# A nanobody against the helices and loops of a DinI family protein

The nanobody covered one face of a helix in its target, a DinI family protein, together with the preceding loop and the C-terminal tail. This surface combined hydrophobic patches with acidic and basic side chains. All structures and outcomes described here were computed, and none was measured experimentally.

Target sequence: MFVELVYDKRNVAQFPKAAEIIKSELTKRVHHLFTTADVRVKPMQTNSLNTDASKSDKEKLNLMLEEADQ

Starting nanobody: QVQLQESGGGLVQAGGSLRLSCAASERSLSISIMGWFRQGPGKEREFAAAISLSRGETYYADSVKGRFTISRDNDKNTVYLQMNSLKPDDTAVYYCAAADILKATNLLGESSYKYWGQGTQVTVSS

This is the structural model for those sequences.
């Protein structure tokens, strides 16, 4: 299983090492659900979640990210 | 649900030092950045410093760079702001704030920070 967060690099502006921080934070949260998942981050100008996870496991990932926002 | 509590504010003479503390009520997956904002008399609230909780990476506003140091103690869910070489212009209410970097739209702006403390007054006399 891989989980890739495409994030809008403009959201984190000039914060140093933002990609490493985002990868570290995403890895912690994803490994709480799927301990062996390959976690990736990609700075672009849009936001998306790319994964080869099953539909049900992708729903768990999305819920986890939404709950962290709540 | 998550509450932030500042401490360590007070009155100090110019050139002096203070250390602010901010304790989070619990460890939350939604908090990955903690920082400090400040609001001086008649001014808008402005960013001062931030730290990533996972990696310890820091960022400082130019006005405090070299004088202020932000640090963290993850075991205590606490961040600190060591303020050295204080100037009268540093007089402000200092607010602790917390954000989720995965959902931030501008980490230097207050709109990205979901949780806020009540503020602690720092007064620097000449």
């Amino acid at each position: 299983m891989f989980v890739e967060l495409v994030y809008d690099k403009r959201n984190v502006a000039q914060f140093p090492k933002a990609a490493e921080i985002i990868k570290s934070e995403l890895t912690k949260r994803v490994h709480h659900l799927f301990t062996t998942a390959d976690v990736r981050v990609k700075p672009m100008q849009t936001n998306s979640l790319n994964t080869d996870a099953s539909k049900s496991d992708k729903e768990k990932l999305n819920l986890m990210l939404e709950e962290a926002d709540q | 649900q998550v509450q932030l509590q500042e401490s360590g504010g007070g009155l100090v003479q110019a050139g002096g030092s203070l250390r602010l503390s901010c304790a989070a009520s619990e460890r939350s997956l939604s908090i990955s950045i903690m920082g400090w904002f400040r609001q001086g008399p008649g001014k808008e609230r402005e960013f001062a410093a931030a730290i990533s909780l996972s990696r310890g990476e820091t960022y400082y506003a130019d006005s405090v760079k070299g004088r202020f140091t932000i640090s963290r103690d993850n075991d205590k869910n606490t961040v600190y702001l060591q303020m050295n070489s204080l100037k009268p212009d540093d007089t402000a209410v200092y607010y602790c704030a917390a954000a989720d970097i995965l959902k931030a739209t501008n980490l230097l702006g207050e709109s990205s920070y979901k949780y806020w403390g009540q503020g602690t007054q720092v007064t620097v006399s000449s």

Residues were numbered sequentially along each chain, not by an antibody scheme. Each design was made from, and compared with, the best one so far, called the template.

## CDR1 and CDR2 along the helix

The first design had methionine in place of both Leu29 and Ser30, and leucine in place of Asn106; it came out behind in the prediction. In the template, binder Leu29 and Asn106 had hydrogen-bonded through their backbones to target Arg29 and Asn11, respectively. The variant could not be placed reliably, leaving the cause unresolved.

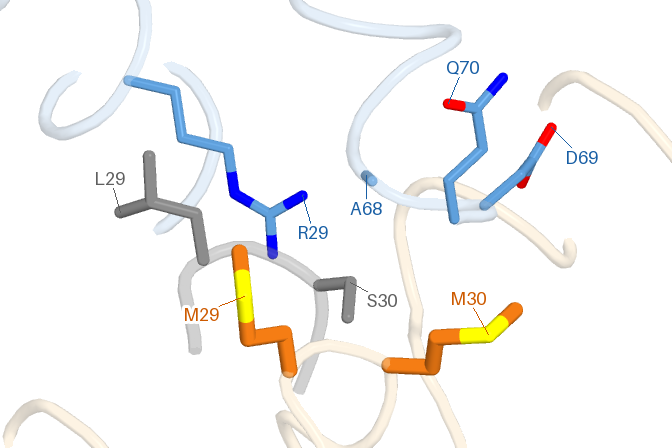
Methionine in place of Leu29 and Ser30 near target Arg29 and Ala68, with old side chains gray, new ones orange and target residues blue. Each close-up shows one of several predicted models, with close polar atoms joined by dashes; a bond that most other predictions lack is treated as absent in the text.

Tyrosine in place of Ser30 left the prediction about level, and the template stayed. Serine had grazed target Arg29 and Ala68, whereas tyrosine hydrogen-bonded to the backbone of target Met64. Binder Lys103 and Lys114 lost their polar links to target Asp69, perhaps offsetting that gain.

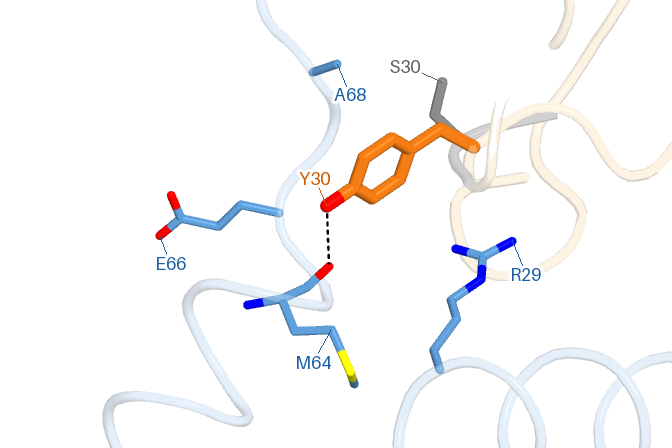
Tyrosine in place of Ser30, with target Arg29, Met64, Glu66 and Ala68.

With tyrosine in place of Ser30 and threonine in place of both Ser32 and Ser52, the design came out ahead and became the template. Binder Tyr30 bonded to the target's Met64 backbone and lay against its Arg29 and Glu67. Binder Thr32 still met target Glu25, while Thr52 reached target Phe15 as well as Ile21. As tyrosine alone had made little difference, one or both added methyl groups probably contributed.

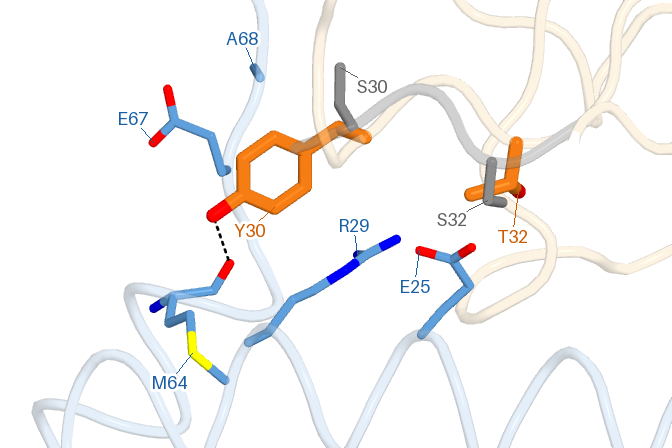
Tyrosine in place of Ser30 and threonine in place of Ser32, with target Glu25, Arg29, Met64 and Glu67.

Isoleucine in place of Met34, valine in place of Arg55 and proline in place of Glu110 together came out ahead and were carried forward. Arginine had paired with target Glu20 but sat near the like charge of target Lys17. Valine shed both interactions and kept the contact with target Ile21. Relief of repulsion may have helped, although the other substitutions, neither in steady contact with the target, could have acted through the binder's conformation.

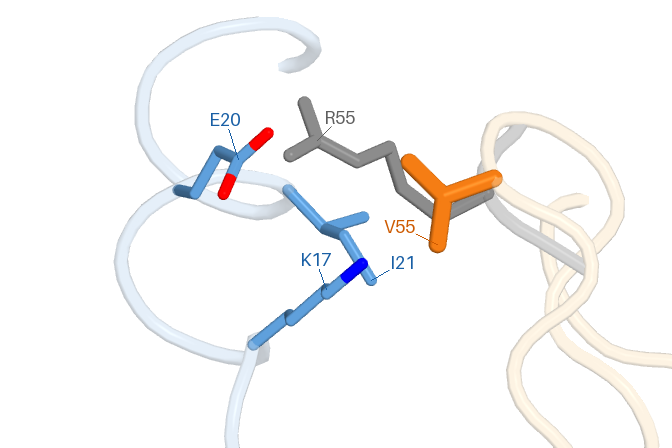
Valine in place of Arg55, with target Lys17, Glu20 and Ile21.

## CDR3 at target Arg29

Glutamate in place of Asp100 fell far behind in the prediction. The salt bridge to target Arg29 survived, but the longer side chain brought its charge near target Asp69, and binder Leu29 lost its backbone hydrogen bond to that arginine. The reach of the acid apparently mattered.

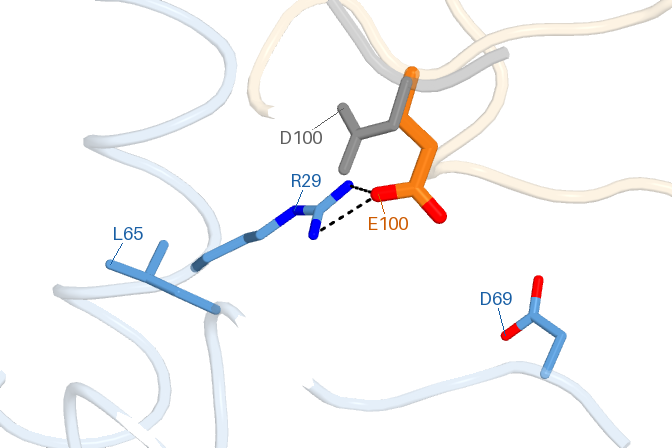
Glutamate in place of Asp100, with target Arg29, Leu65 and Asp69.

A design with tryptophan in place of Asp100 also came out far behind. The ring rested on target Arg29 and Leu65, but the salt bridge disappeared, as did the contact of binder Leu102 with that arginine. Bulk seemed a poor replacement for a well-placed charge.

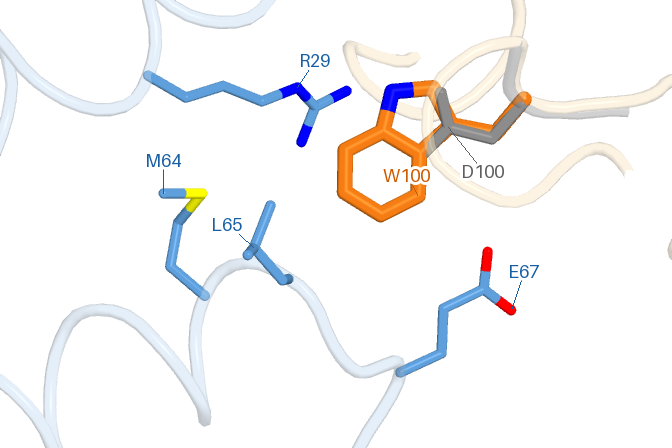
Tryptophan in place of Asp100, with target Arg29, Met64, Leu65 and Glu67.

Leucine in place of Thr52, glycine in place of Asp100 and phenylalanine in place of Leu102 put the design far behind. Leucine lost target Ile21, glycine could not pair with target Arg29, and phenylalanine exchanged target Ile22 for Glu25 and Ala68. The missing salt bridge was a plausible cause, but was not isolated.

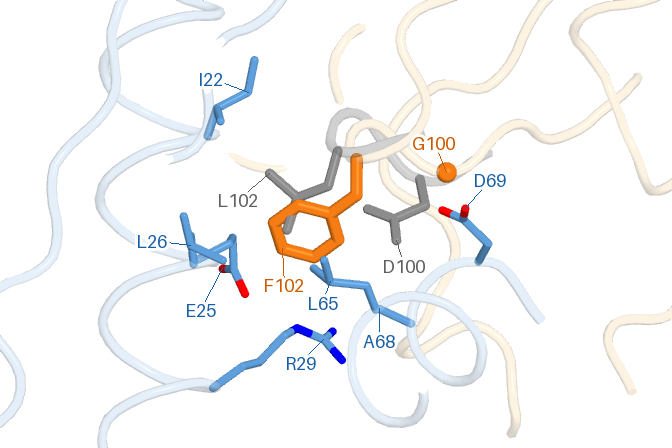
Phenylalanine in place of Leu102 and glycine in place of Asp100, with target Ile22, Glu25, Leu26 and Arg29.

## The target's tail and helix face

Serine in place of each of Tyr30, Thr52 and Thr105 came out far behind in the prediction. Binder position 30 gave up target Arg29, Met64 and Glu67 for Ala68, and position 52 lost target Phe15. Position 105 still only brushed target Asn11, so the other two substitutions seemed likelier causes.

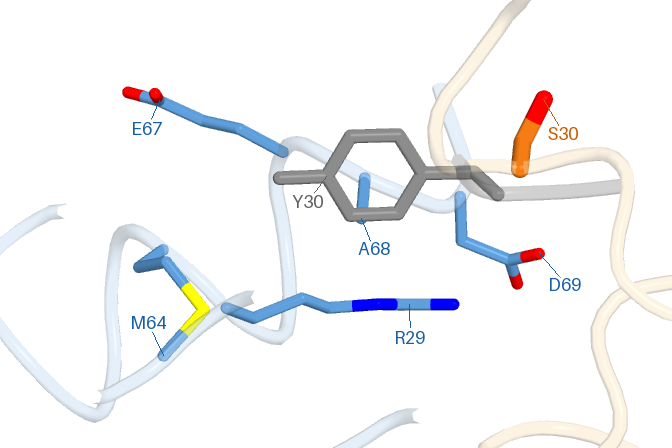
Serine in place of Tyr30, with target Arg29, Met64, Glu67 and Ala68.

Phenylalanine in place of Tyr115 made little difference and was not kept. A glancing contact with target Glu67 became one with Ala68, suggesting that the hydroxyl contributed little in this template.

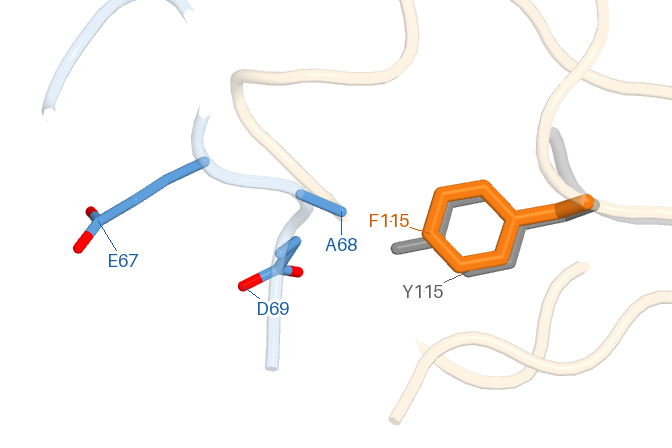
Phenylalanine in place of Tyr115, with target Glu67, Ala68 and Asp69.

With serine in place of Thr32, the design came out behind. Both residues lay against target Glu25, but binder Ile101 lost target Ala18 while binder Lys103 gained target Leu65. Threonine's branched side chain may have steadied the neighbouring loops.

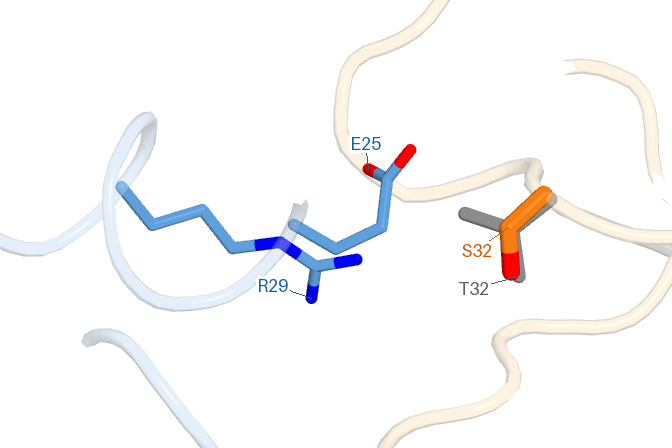
Serine in place of Thr32, with target Glu25 and Arg29.

Valine in place of Leu102 came out ahead in the prediction and entered the template. It kept target Ile22 and Arg29 but no longer reached Leu26. Binder Ala104 gained contact with target Tyr7 and a backbone hydrogen bond to target Asn47, and binder Ile33 regained target Phe15. The shorter side chain may have let CDR3 settle differently, outweighing contacts lost at target Ile21 and Val12.

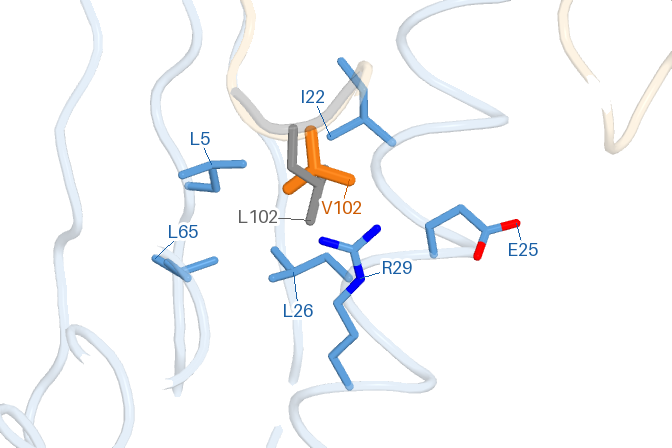
Valine in place of Leu102, with target Ile22, Leu26 and Arg29.

## The loops flanking the helix

Asparagine in place of Thr105 left the design behind the template. Where threonine had skimmed target Asn11, the new residue formed a backbone hydrogen bond. However, binder Ala104 lost target Tyr7 and Asn47, suggesting that the bond came at the expense of the previous loop arrangement.

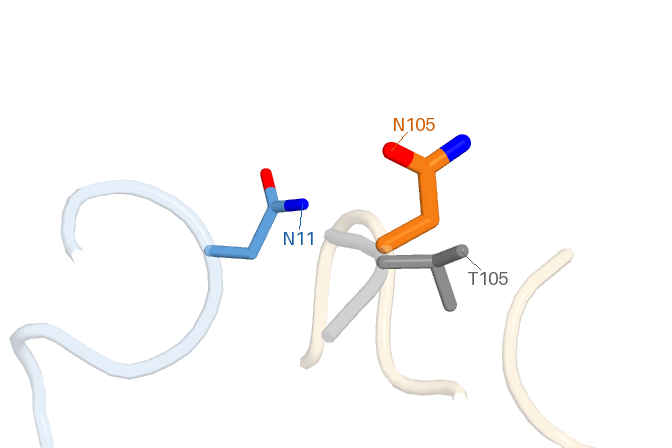
Asparagine in place of Thr105, with target Asn11.

A design combining tyrosine in place of Leu29, phenylalanine in place of Tyr59 and alanine in place of Val102 came out far behind. Binder Leu29 had bonded to target Arg29, Tyr59 had covered target Gln14 and Phe15, and Val102 had met target Ile22 and Arg29. No dependable pose emerged to show which change mattered.

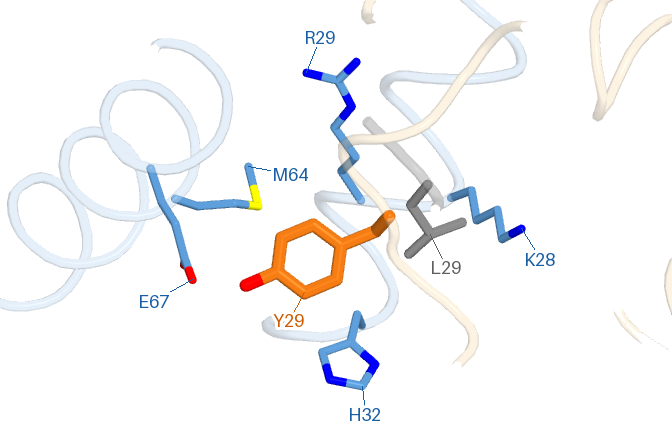
Tyrosine in place of Leu29, with target Lys28, Arg29 and His32.

Glutamine in place of both Tyr30 and Leu107, with tryptophan in place of Ser54, likewise fell far behind. The glutamines replaced side chains that had rested on target Arg29, Glu67 and Phe15, while tryptophan added bulk near target Ile21 and Glu25. Lost packing or crowding was possible, but the modelled complex was too uncertain to tell.

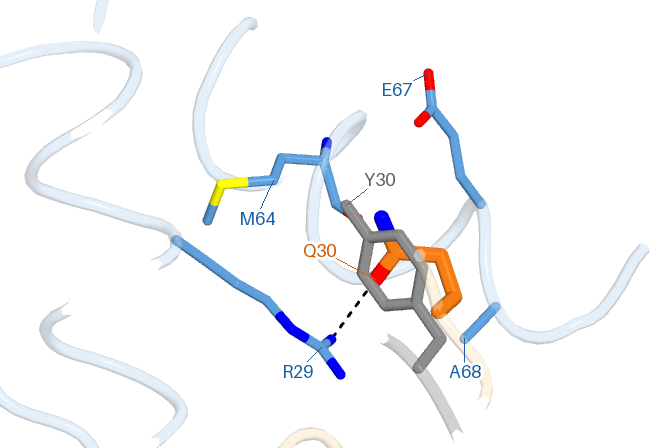
Glutamine in place of Tyr30, with target Arg29, Met64 and Glu67.

Glycine in place of Ser112 came out ahead and was retained. Neither residue held a steady contact with the target, but binder Tyr30 recovered its bond to target Met64, and the backbone of binder Lys103 bonded to target Asn47. Glycine's conformational freedom may have eased the fit of CDR3.

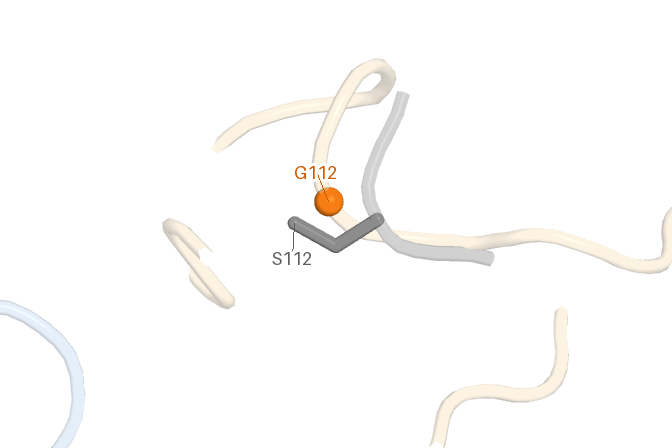
Glycine in place of Ser112, with no target residue near enough to be drawn.

Phenylalanine in place of Tyr30, histidine in place of Ile101 and serine in place of Ala104 came out far behind in the prediction. Phenylalanine lacked the hydroxyl available for bonding to target Met64. The others added polarity where isoleucine had met target Ala18, Ile21 and Ile22, and alanine had met target Tyr7. Without a reliable pose, these explanations remained tentative.

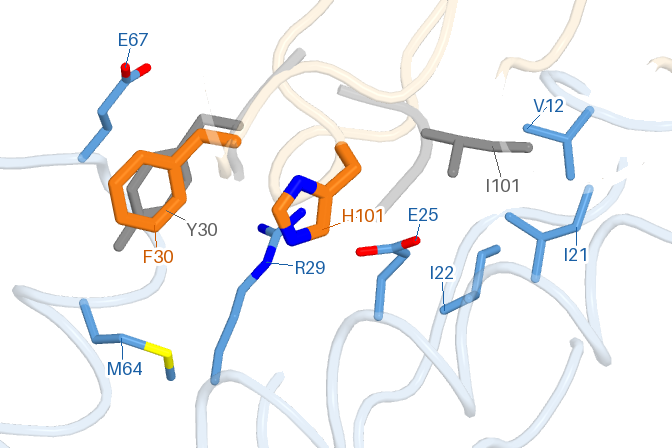
Phenylalanine in place of Tyr30 and histidine in place of Ile101, laid onto the template's pose, with target Ile21, Ile22, Arg29 and Met64.

With methionine in place of Ala50, the design came out about even and was not adopted. Alanine had scarcely reached target Phe15, whereas methionine lay against it and Gln14. Binder Ile33 and Tyr59 lost that same ring, so the substitution apparently just redistributed the packing.

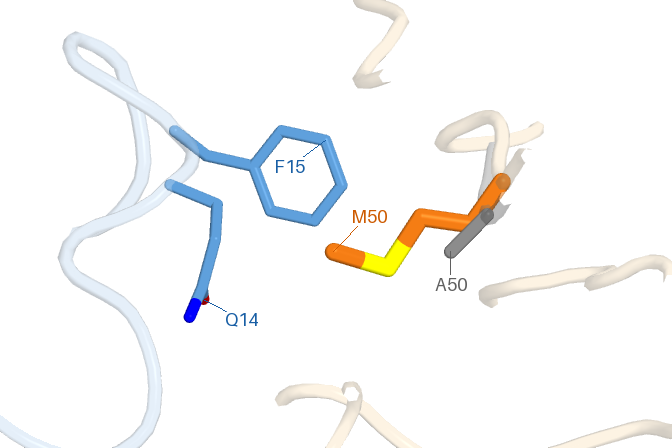
Methionine in place of Ala50, with target Gln14 and Phe15.

Glycine in place of Leu107 put the design far behind. Leucine's contact with target Phe15 vanished, and glycine only grazed target Asn11. Backbone bonding to target Asn47 shifted from binder Lys103 and Ala104 to Thr105, suggesting that leucine had also held the loop in position.

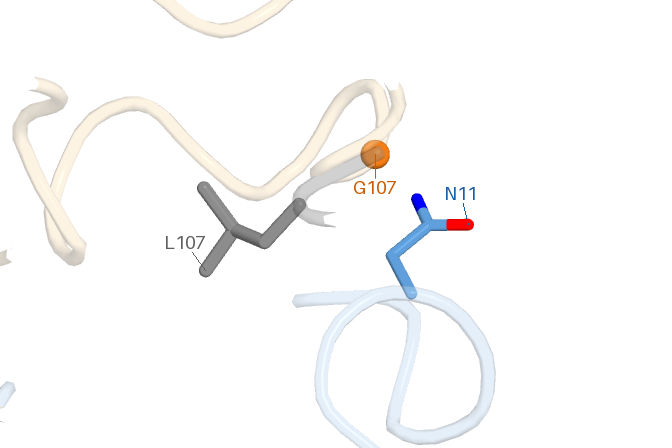
Glycine in place of Leu107, with the old binder laid onto the new pose beside target Asn11.

## The interface as a whole

The best design was the template that acquired glycine in place of Ser112, and it came out far ahead of the start, with a confidently predicted interface. It also carried the substituted residues Tyr30, Thr32, Ile34, Thr52, Val55, Val102 and Pro110.

Final nanobody: QVQLQESGGGLVQAGGSLRLSCAASERSLYITIIGWFRQGPGKEREFAAAITLSVGETYYADSVKGRFTISRDNDKNTVYLQMNSLKPDDTAVYYCAAADIVKATNLLGPSGYKYWGQGTQVTVSS

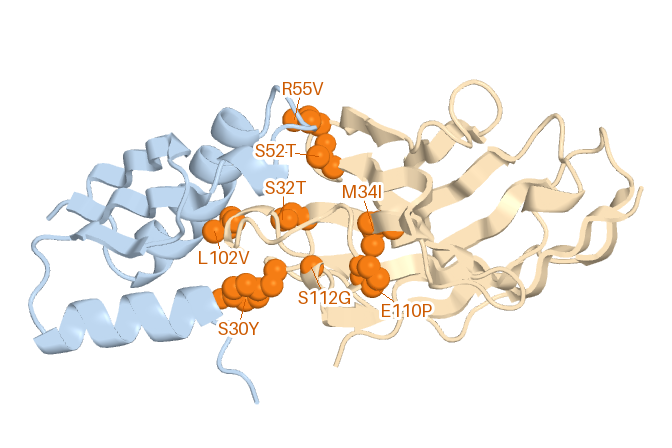
The whole final complex, with the target pale blue, the binder pale orange and side chains that differ from the start as orange spheres.

The predictions favored a short acid, binder Asp100, opposite target Arg29, followed by branched hydrophobic residues against the helix: Ile101 and, at position 102, valine over leucine. They also favored threonine at binder position 32, leucine at 107 against target Phe15, and glycine at 112, with the CDR3 backbone bonded to target Asn11 and Asn47. Support for binder Tyr30 beside the target's tail, and for Thr52, Val55 and Ile101 around target Ile21, came only from combined substitutions.

The changes to avoid, by these predictions, were a longer or bulkier residue at binder position 100, serine at 32, asparagine at 105 and loss of the side chain at 107. A new contact offered no predicted advantage in itself when it displaced those already made by neighbouring residues.